The target is the ribosomal subunit interface protein from Candidatus Paceibacterota.

Target sequence: MNILVHAKNGEATKALRSFIKNQIKKVEKLGVPIRQVQVFLENIARKDSDPHRASVVVDVEVAGKKKVSVRSRAYDLYQAVVDASQDVLRQVRKQKEKNLTNTRKQQREIFRETEE

Starting binder sequence: SEEEEEERLMEKIFRVGNEAFKIADKNGMNLDIEVVQKPGKLDIFLELEAKDLEKGKKVMKEIADLLMRNFPAVIEYRVVKEEQ

Predicted starting complex, target first:
Amino acid sequence: MNILVHAKNGEATKALRSFIKNQIKKVEKLGVPIRQVQVFLENIARKDSDPHRASVVVDVEVAGKKKVSVRSRAYDLYQAVVDASQDVLRQVRKQKEKNLTNTRKQQREIFRETEE
Amino acid sequence: SEEEEEERLMEKIFRVGNEAFKIADKNGMNLDIEVVQKPGKLDIFLELEAKDLEKGKKVMKEIADLLMRNFPAVIEYRVVKEEQ
């Protein structure tokens, strides 16, 4: 499995990278094979009481041609990774169900222009 | 704006990272990329897992060259042998 981790402000420790890899492996075992993953990590400089001071973007490529892209925010990067991995799993399961129903014209644009 | 530039940088890193992954995949190797954003440059750390270290070193050079063409980067890399 290929992996890229991009840290905006230098917080990608070896422990955090290992945690990310383990979370993605859990998603792969519970869903479909994941060929590659790309992760963007950001700690936002805010007050300690901010429940959304960590942000994670995860791009996952499944079956070589499909993309799942999610964003999660949480109090810390570990929790944001957990939340993102759960969202990836949910979207991967939806893709698997649609592939069985033959969706030949469906564009797999996982990033929508609307940001939520 | 600065926010738009940061988002374009993230997307470029993901796009070029995907190109690097294709190089590794063509050669049956596993690639680990770490990118740390610094003022005016990227610190990039690469680890390539290969069954044949000499082939791995050549493929790693190709990957490093791709990244240096696309970014102002300082690159550190390691090629490791995959056990069969």
């Amino acid at each position: 499995m290929n992996i890229l981790v991009h840290a905006k402000n230098g917080e990608a420790t070896k422990a955090l990278r290992s945690f990310i890899k383990n979370q993605i492996k859990k998603v792969e075992k519970l869903g479909v094979p994941i060929r590659q993953v790309q992760v963007f990590l950001e700690n936002i400089a805010r007050k300690d009481s901010d429940p959304h001071r960590a942000s994670v973007v995860v791009d996952v490529e499944v079956a070589g041609k499909k993309k799942v892209s999610v964003r999660s925010r949480a109090y810390d990067l570990y929790q944001a990774v957990v939340d993102a991995s759960q969202d990836v799993l949910r979207q991967v399961r939806k893709q698997k169900e649609k592939n069985l129903t033959n969706t030949r014209k469906q564009q797999r644009e996982i990033f929508r222009e609307t940001e939520e | 704006s600065e926010e738009e530039e940061e988002e374009r940088l993230m997307e470029k890193i993901f796009r070029v990272g995907n190109e690097a992954f294709k190089i590794a995949d063509k050669n049956g190797m596993n690639l680990d990329i770490e990118v740390v954003q610094k003022p005016g440059k990227l610190d990039i750390f690469l680890e390539l897992e290969a069954k044949d270290l000499e082939k791995g070193k050549k493929v790693m050079k190709e990957i490093a060259d791709l990244l240096m063409r696309n970014f102002p980067a300082v690159i550190e890399y390691r090629v490791v042998k995959e056990e069969q």

All structures and outcomes described here are computed predictions that have not been checked by measurement.

The first candidate carries D32L and E34K, and computed binding goes down sharply. In the starting binder, Asp32 and Glu34 form salt bridges with the target's Lys21 and Arg17, respectively. Leu32 only grazes target Ile3, while Lys34 hydrogen-bonds to the backbone of target Ala12. The likely cost is giving up charge pairing for little new packing. The starting design remains the parent sequence, the one on which substitutions are tried.

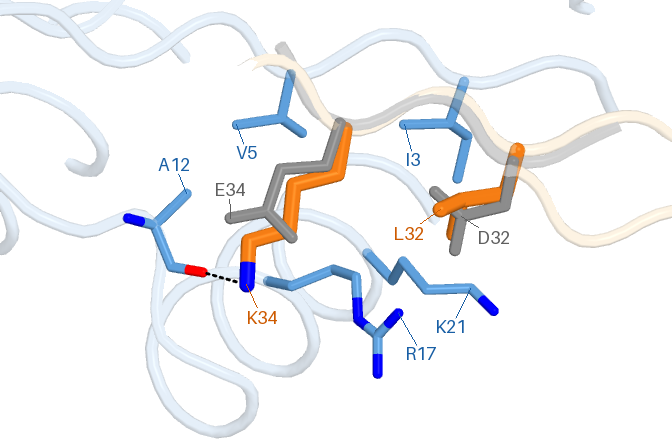
E34K and D32L, with old side chains in gray, new ones in orange, and target residues including Ala12, Arg17 and Lys21 in blue. These views use one predicted model apiece and draw its polar contacts as dashes; the description keeps to bonds found in a majority of the models.

With M10I, V36G and Q37M, the binder is predicted to bind much worse. In the parent sequence, Met10 rests against target Phe40 and Val57, Val36 brushes target Ala7, and Gln37 hydrogen-bonds to target His6. The candidate cannot be placed reliably, so its contacts offer no explanation, although glycine may loosen the binder strand that pairs with the target.

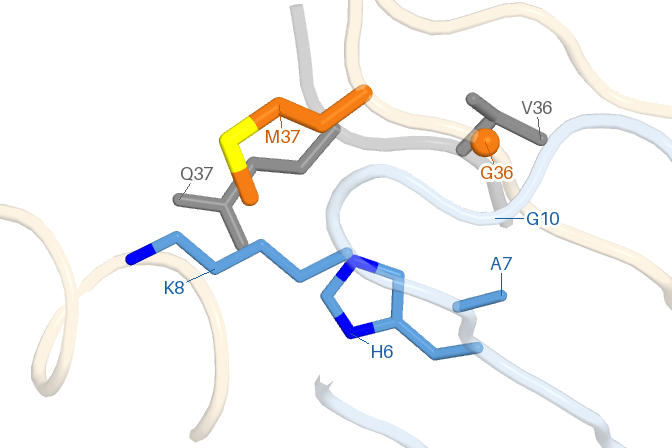
Q37M and V36G near target His6, Ala7, Lys8 and Gly10.

Combining E7R, F21W and V36A makes the modelled interaction far weaker. No dependable bound arrangement emerges. Reversing the charge of binder Glu7 would remove its salt bridge to target Arg71, and tryptophan may fit poorly where binder Phe21 lies across target Asn2, Ile3, Leu4, Gln36 and Gln38. These effects cannot be separated from that of trimming binder Val36.

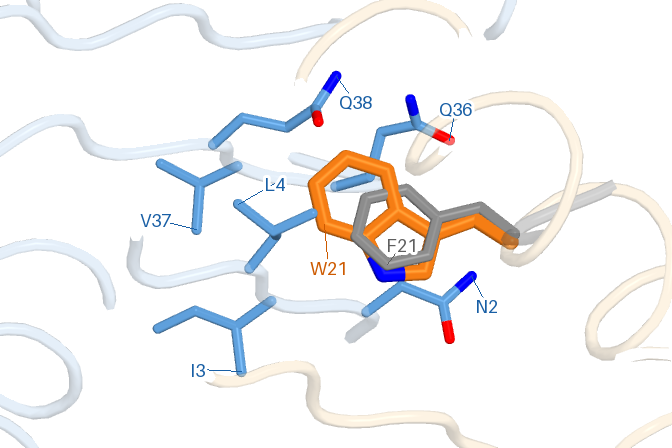
F21W laid onto the parent's pose, with target Asn2, Leu4, Gln36 and Gln38.

The next candidate has E6D and L31I, and computed binding goes up. Binder Glu6 simply touches target Lys8, whereas the shorter Asp6 also forms a salt bridge with it. Binder Ile31 keeps leucine's backbone hydrogen bonds to target Asn2 and Ile3 and adds packing against Asn2. Isoleucine branches close to the backbone and generally favors strands, which may steady this pairing. Both substitutions enter the parent sequence.

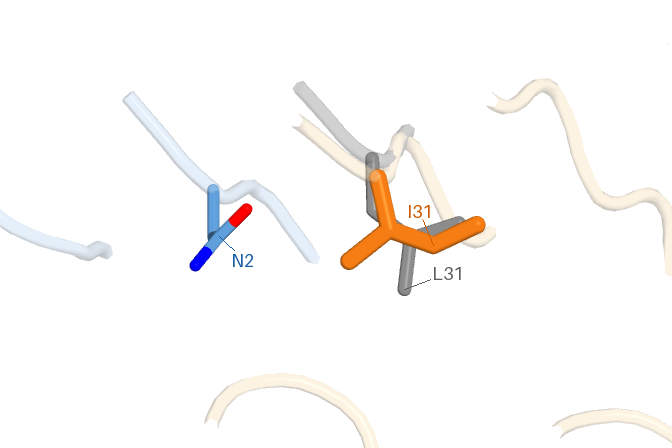
L31I beside target Asn2.

F21Y with D32E gives a much weaker modelled interaction. Binder Tyr21 gains a hydrogen bond to target Arg35 but leaves Ile3, Leu4 and Gln38, and the nearby binder residues Asn18 and Asp25 lose their hydrogen bonds to the target. Binder Glu32 pairs with target Lys21 alone, where Asp32 also reaches Arg17. Even conservative substitutions can apparently unsettle their surroundings.

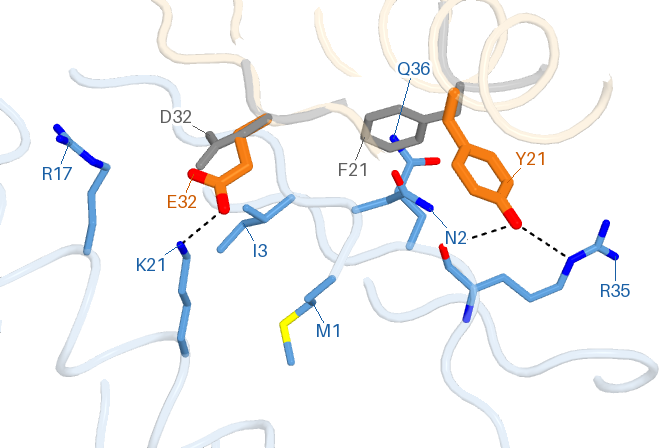
F21Y and D32E with target Asn2, Arg17, Lys21, Arg35 and Gln36.

When G17R, D25N and Q37Y are introduced, computed binding drops steeply. The candidate's position on the target is uncertain, so only the old contacts offer clues. Binder Gly17 sits close to target Leu4 and Gln38, perhaps leaving no room for arginine. Neutralizing binder Asp25 would forfeit a salt bridge to target Arg35, and Q37Y alters a hydrogen-bonding partner of target His6.

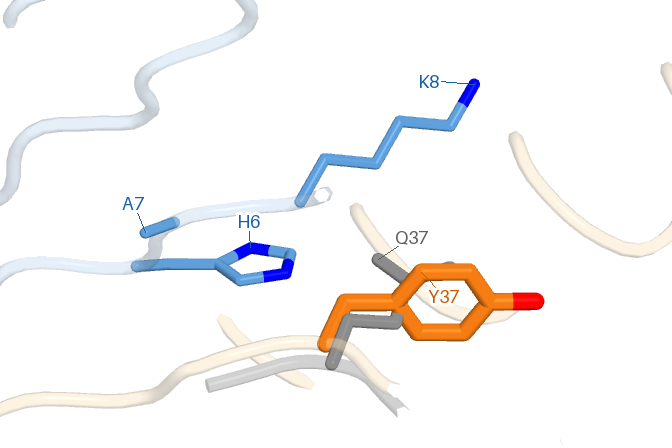
Q37Y laid onto the parent's pose, beside target His6, Ala7 and Lys8.

A candidate bearing F14R, N30D and M68R is predicted to bind about as well as the parent sequence. Binder Arg14 exchanges phenylalanine's packing against target Val39 and Val57 for a salt bridge with Asp59, possibly an even trade. Binder Asp30 keeps the hydrogen bond to the backbone of target Met1, and binder position 68 has no lasting target contact in either form. None is carried forward.

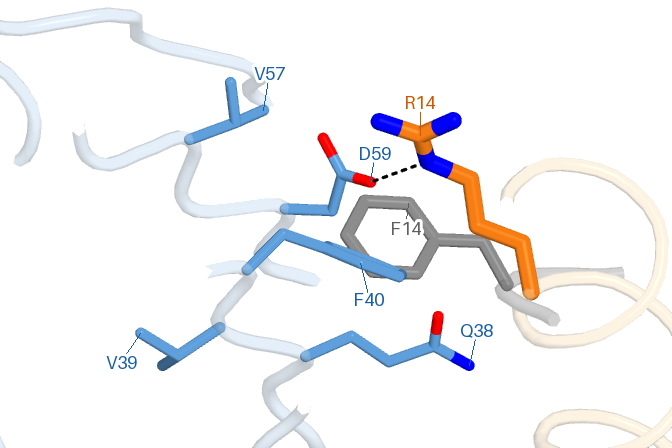
F14R among target Gln38, Val39, Phe40, Val57 and Asp59.

After I31K, E34R and V35E, the modelled interaction gets far weaker. No trustworthy complex results. All three lie in the binder strand that runs alongside the target's first strand. Arg34 would face target Arg17 with a like charge, while Glu35 would put an acid where valine nestles against target Leu4 and His6. Losing the strand-favoring isoleucine and valine could add to the damage.

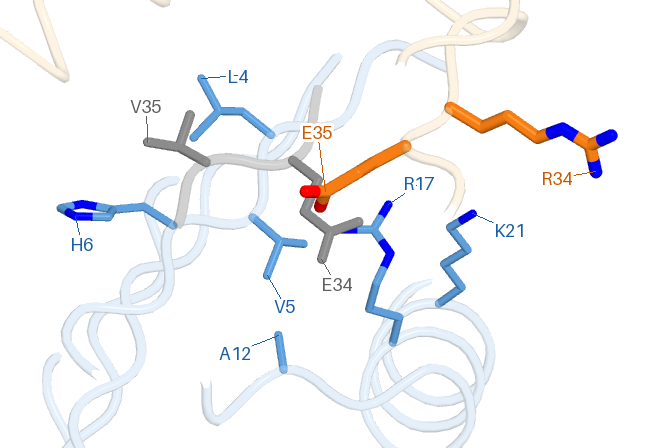
V35E and E34R laid onto the parent's pose, with target Leu4, His6 and Arg17.

I31L and K55E together send computed binding down. Restoring leucine at binder position 31 preserves the backbone hydrogen bonds but removes the packing against target Asn2. Binder position 55 makes no steady contact before or after. This supports a preference for Ile31, though an indirect effect of the charge reversal remains possible.

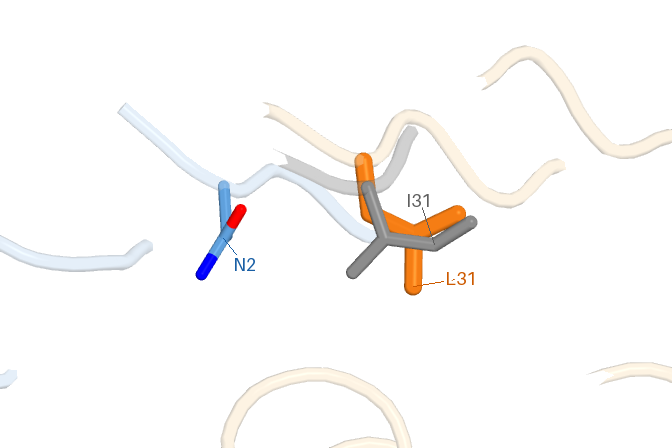
I31L beside target Asn2.

With D32Y and Q37W, computed binding is essentially unchanged. Binder Tyr32 replaces the salt bridges to target Arg17 and Lys21 with packing that spans those residues, Ile3 and Val5. Binder Trp37 keeps its backbone pairing with target Ala7 but loses the hydrogen bond to His6, and binder Phe14 loses part of its hold. Gains and losses may cancel, and the parent sequence stays.

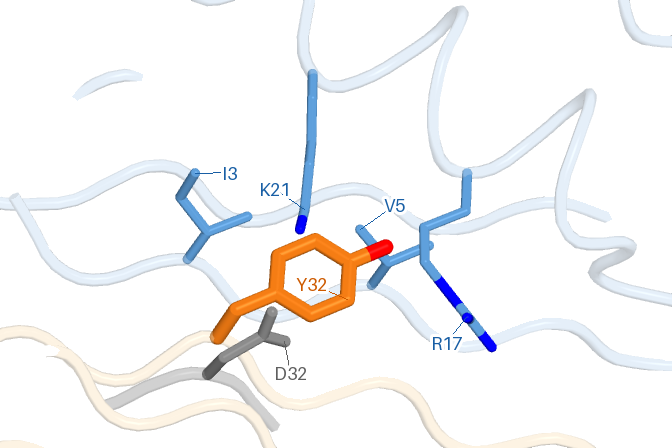
D32Y with target Ile3, Val5, Arg17 and Lys21.

The candidate with F14R, D32F and E34V is predicted to bind better. Binder Phe32 covers target Ile3, Val5, Arg17 and Lys21, and binder Val34 meets Val5 and Arg17. Arginine and lysine have long hydrocarbon stems, so this charged patch can plausibly serve as a nonpolar surface too. The old salt bridges there disappear, but binder Glu47 now pairs with target Lys21, and binder Phe45 leans on Arg17.

On the binder's helix, Arg14 hydrogen-bonds to target Gln38 and pairs with Asp59, despite lying near the positive Lys67. Since F14R also appears in an earlier neutral candidate, the strand substitutions may matter more, but none is isolated. All three join the parent sequence.

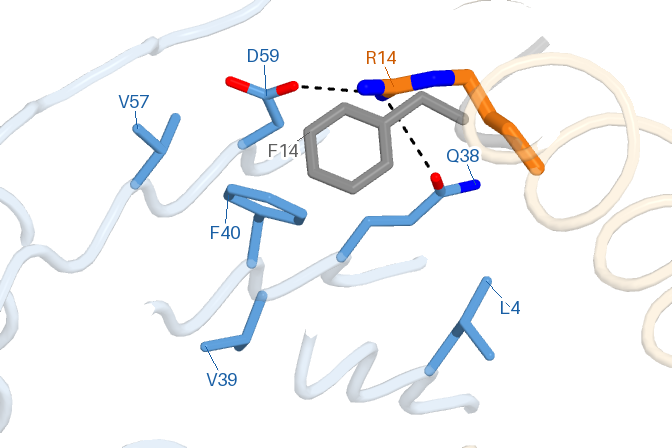
F14R with target Leu4, Gln38, Phe40, Val57 and Asp59.

D6K, R14K and Q37M leave the modelled interaction about as strong as before. Binder Lys6 loses the salt bridge to target Lys8, but binder Glu3 takes it over, which may compensate. Binder Lys14 lies against target Gln38 and Phe40 without pairing with Asp59, and binder Met37 drops the hydrogen bond to target His6. These polar contacts seem replaceable here, though the substitutions are not kept.

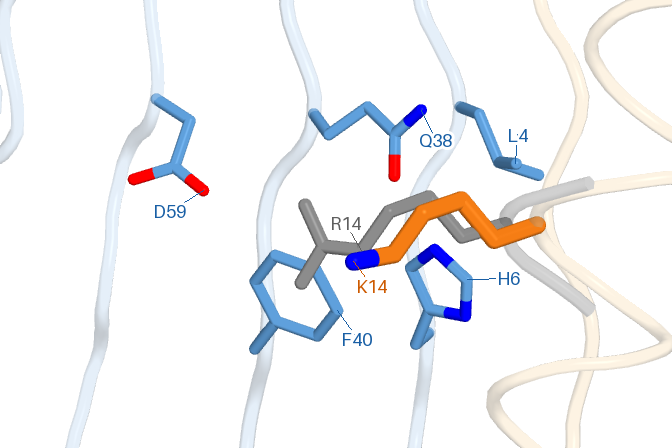
R14K near target Gln38, Phe40 and Asp59.

Pairing F21W with Q37Y makes the modelled interaction weaker. Binder Trp21 touches only target Asn2, abandoning phenylalanine's contacts with Ile3, Leu4 and Gln36, and hydrogen bonds from the binder's helix to target Asn2 and Gln38 vanish. Binder Tyr37 retains glutamine's partners, so the larger ring at position 21 is the likelier cause.

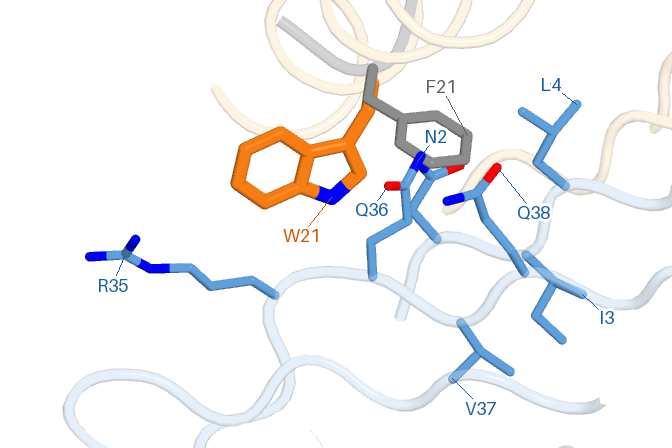
F21W with target Asn2, Ile3, Leu4, Gln36 and Gln38.

For I33R and V34L, computed binding falls a long way. The candidate finds no reliable placement. In the parent sequence, Ile33 sits in the middle of the paired strand, its backbone bonded to target Ile3 and Val5 and its side chain against Leu4. A long, charged arginine probably suits that spot poorly, and leucine favors a strand less than the binder's Val34 does.

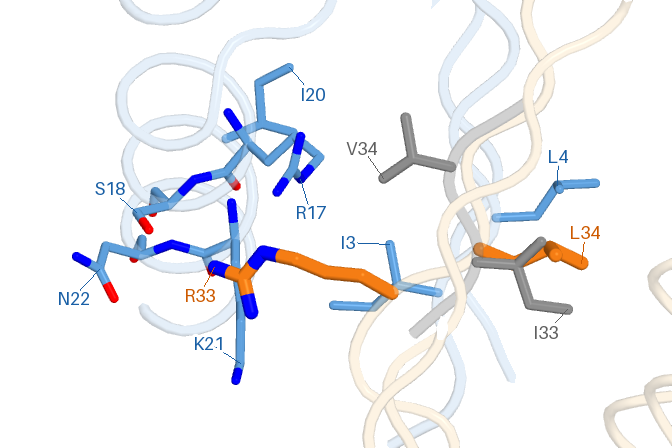
I33R and V34L laid onto the parent's pose, with target Ile3, Leu4, Arg17 and Lys21.

A candidate combining F21Y, M29Q and V34E is predicted to bind far worse. The contacts do not readily explain this. Binder Tyr21 keeps phenylalanine's packing and adds a hydrogen bond to the backbone of target Leu4, binder position 29 still only skims target Asn2, and binder Glu34 regains its salt bridge with target Arg17. Both Tyr21 candidates fare badly, which casts suspicion on the added hydroxyl without proving it responsible.

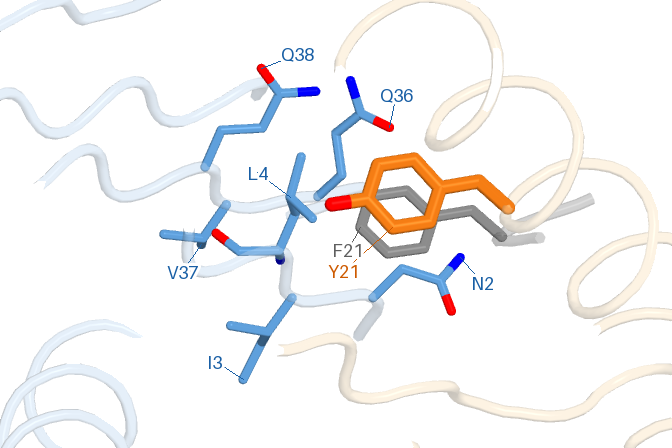
F21Y among target Asn2, Ile3, Leu4 and Gln36.

Under M29S and Q37G, computed binding goes down. Binder Ser29, like methionine, hardly reaches target Asn2. Binder Gly37 has backbone hydrogen bonds to target His6 and Ala7 but no side chain to lay against Lys8. That loss, along with glycine's flexibility, may loosen the end of the strand.

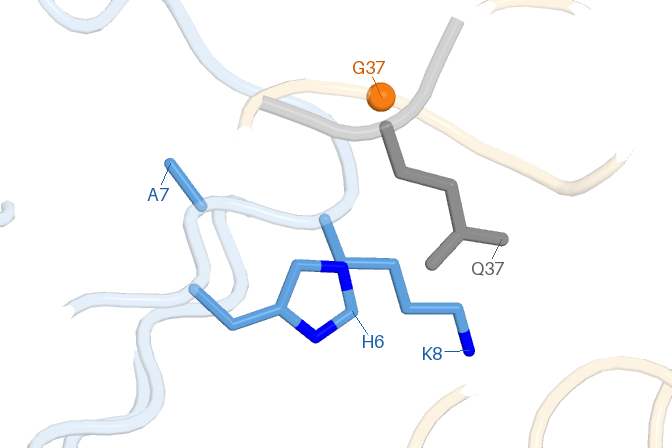
Q37G beside target His6, Ala7 and Lys8.

M10V and F45R produce no clear change in computed binding. The smaller Val10 of the binder still reaches target Phe40 but no longer His6. Binder Arg45 lies against target Arg17 as phenylalanine does, now with a like charge, and binder Glu47 loses its salt bridge. New contacts elsewhere, including binder Phe21 with target Gln38, may offset this. Neither substitution is retained.

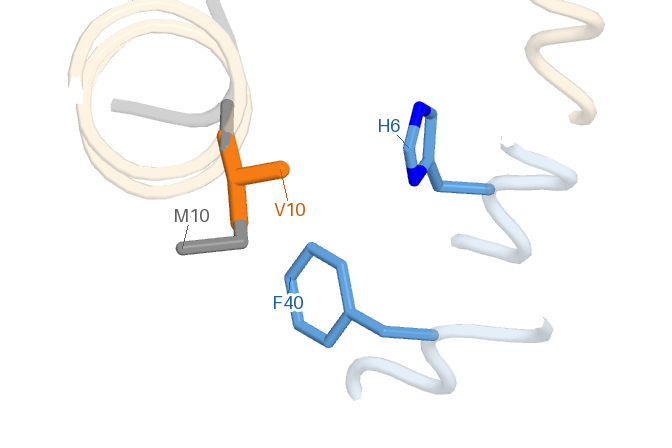
M10V with target His6 and Phe40.

With N18S and N30D, the modelled interaction holds roughly steady. Binder Ser18 loses asparagine's hydrogen bonds to target Gln36 and Gln38, suggesting that they add little net stability, perhaps because water can replace them. Binder Asp30 keeps its contacts with target Met1, although it sits near the binder's own negative Glu28. The parent sequence is unchanged.

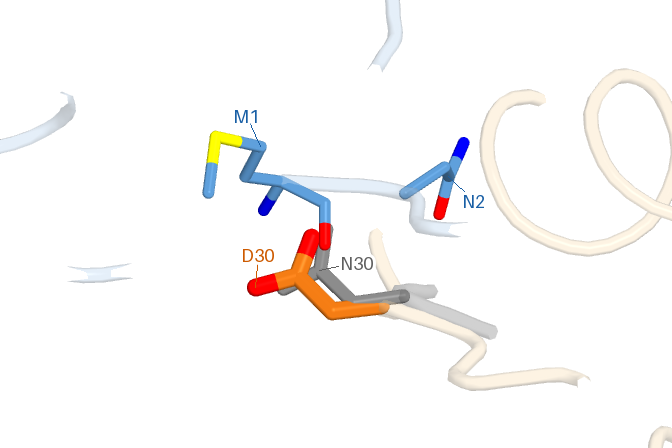
N30D beside target Met1 and Asn2.

The best design overall carries E6D, F14R, L31I, D32F and E34V, and it is predicted to bind far better than the starting binder.

Final binder sequence: SEEEEDERLMEKIRRVGNEAFKIADKNGMNIFIVVVQKPGKLDIFLELEAKDLEKGKKVMKEIADLLMRNFPAVIEYRVVKEEQ

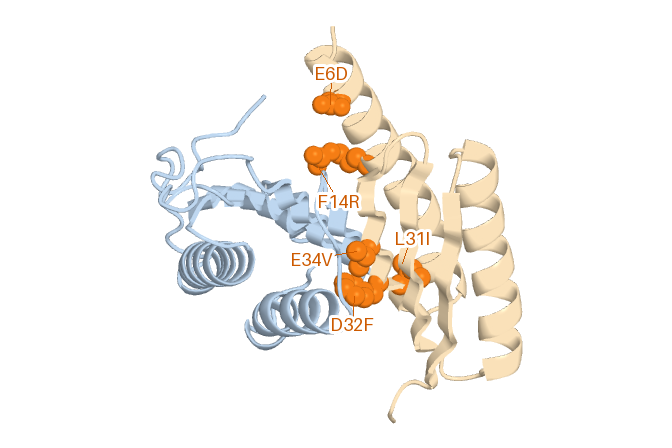
The whole final complex, with the target in pale blue, the binder in pale orange and the side chains that differ from the start as orange spheres.

For this target, the predictions favor a binder strand, positions 31 to 37, whose backbone pairs with target Ile3, Val5 and Ala7. Its preferred side chains are mostly nonpolar and suited to strands: isoleucine at 31 and 33, and valine at 34 to 36. Phe32 together with Val34 covers target Val5, Arg17 and Lys21, with binder Glu47 supplying a counter-charge. On the binder's helix, the predictions favor phenylalanine at 21, a nonpolar residue at 10 against target Phe40, and an acid within reach of target Lys8. Binder Arg14 complements target Asp59, though that position seems tolerant, as do binder positions 18 and 30. Binder position 37 appears to need a side chain that reaches target Lys8, as glutamine does.

Because substitutions come in groups, the warnings are inferences. The predictions disfavor tyrosine or tryptophan at binder position 21, bulk at 17, glycine in the paired strand, charged residues at 31, 33 or 35, and a positive charge at 34 facing target Arg17.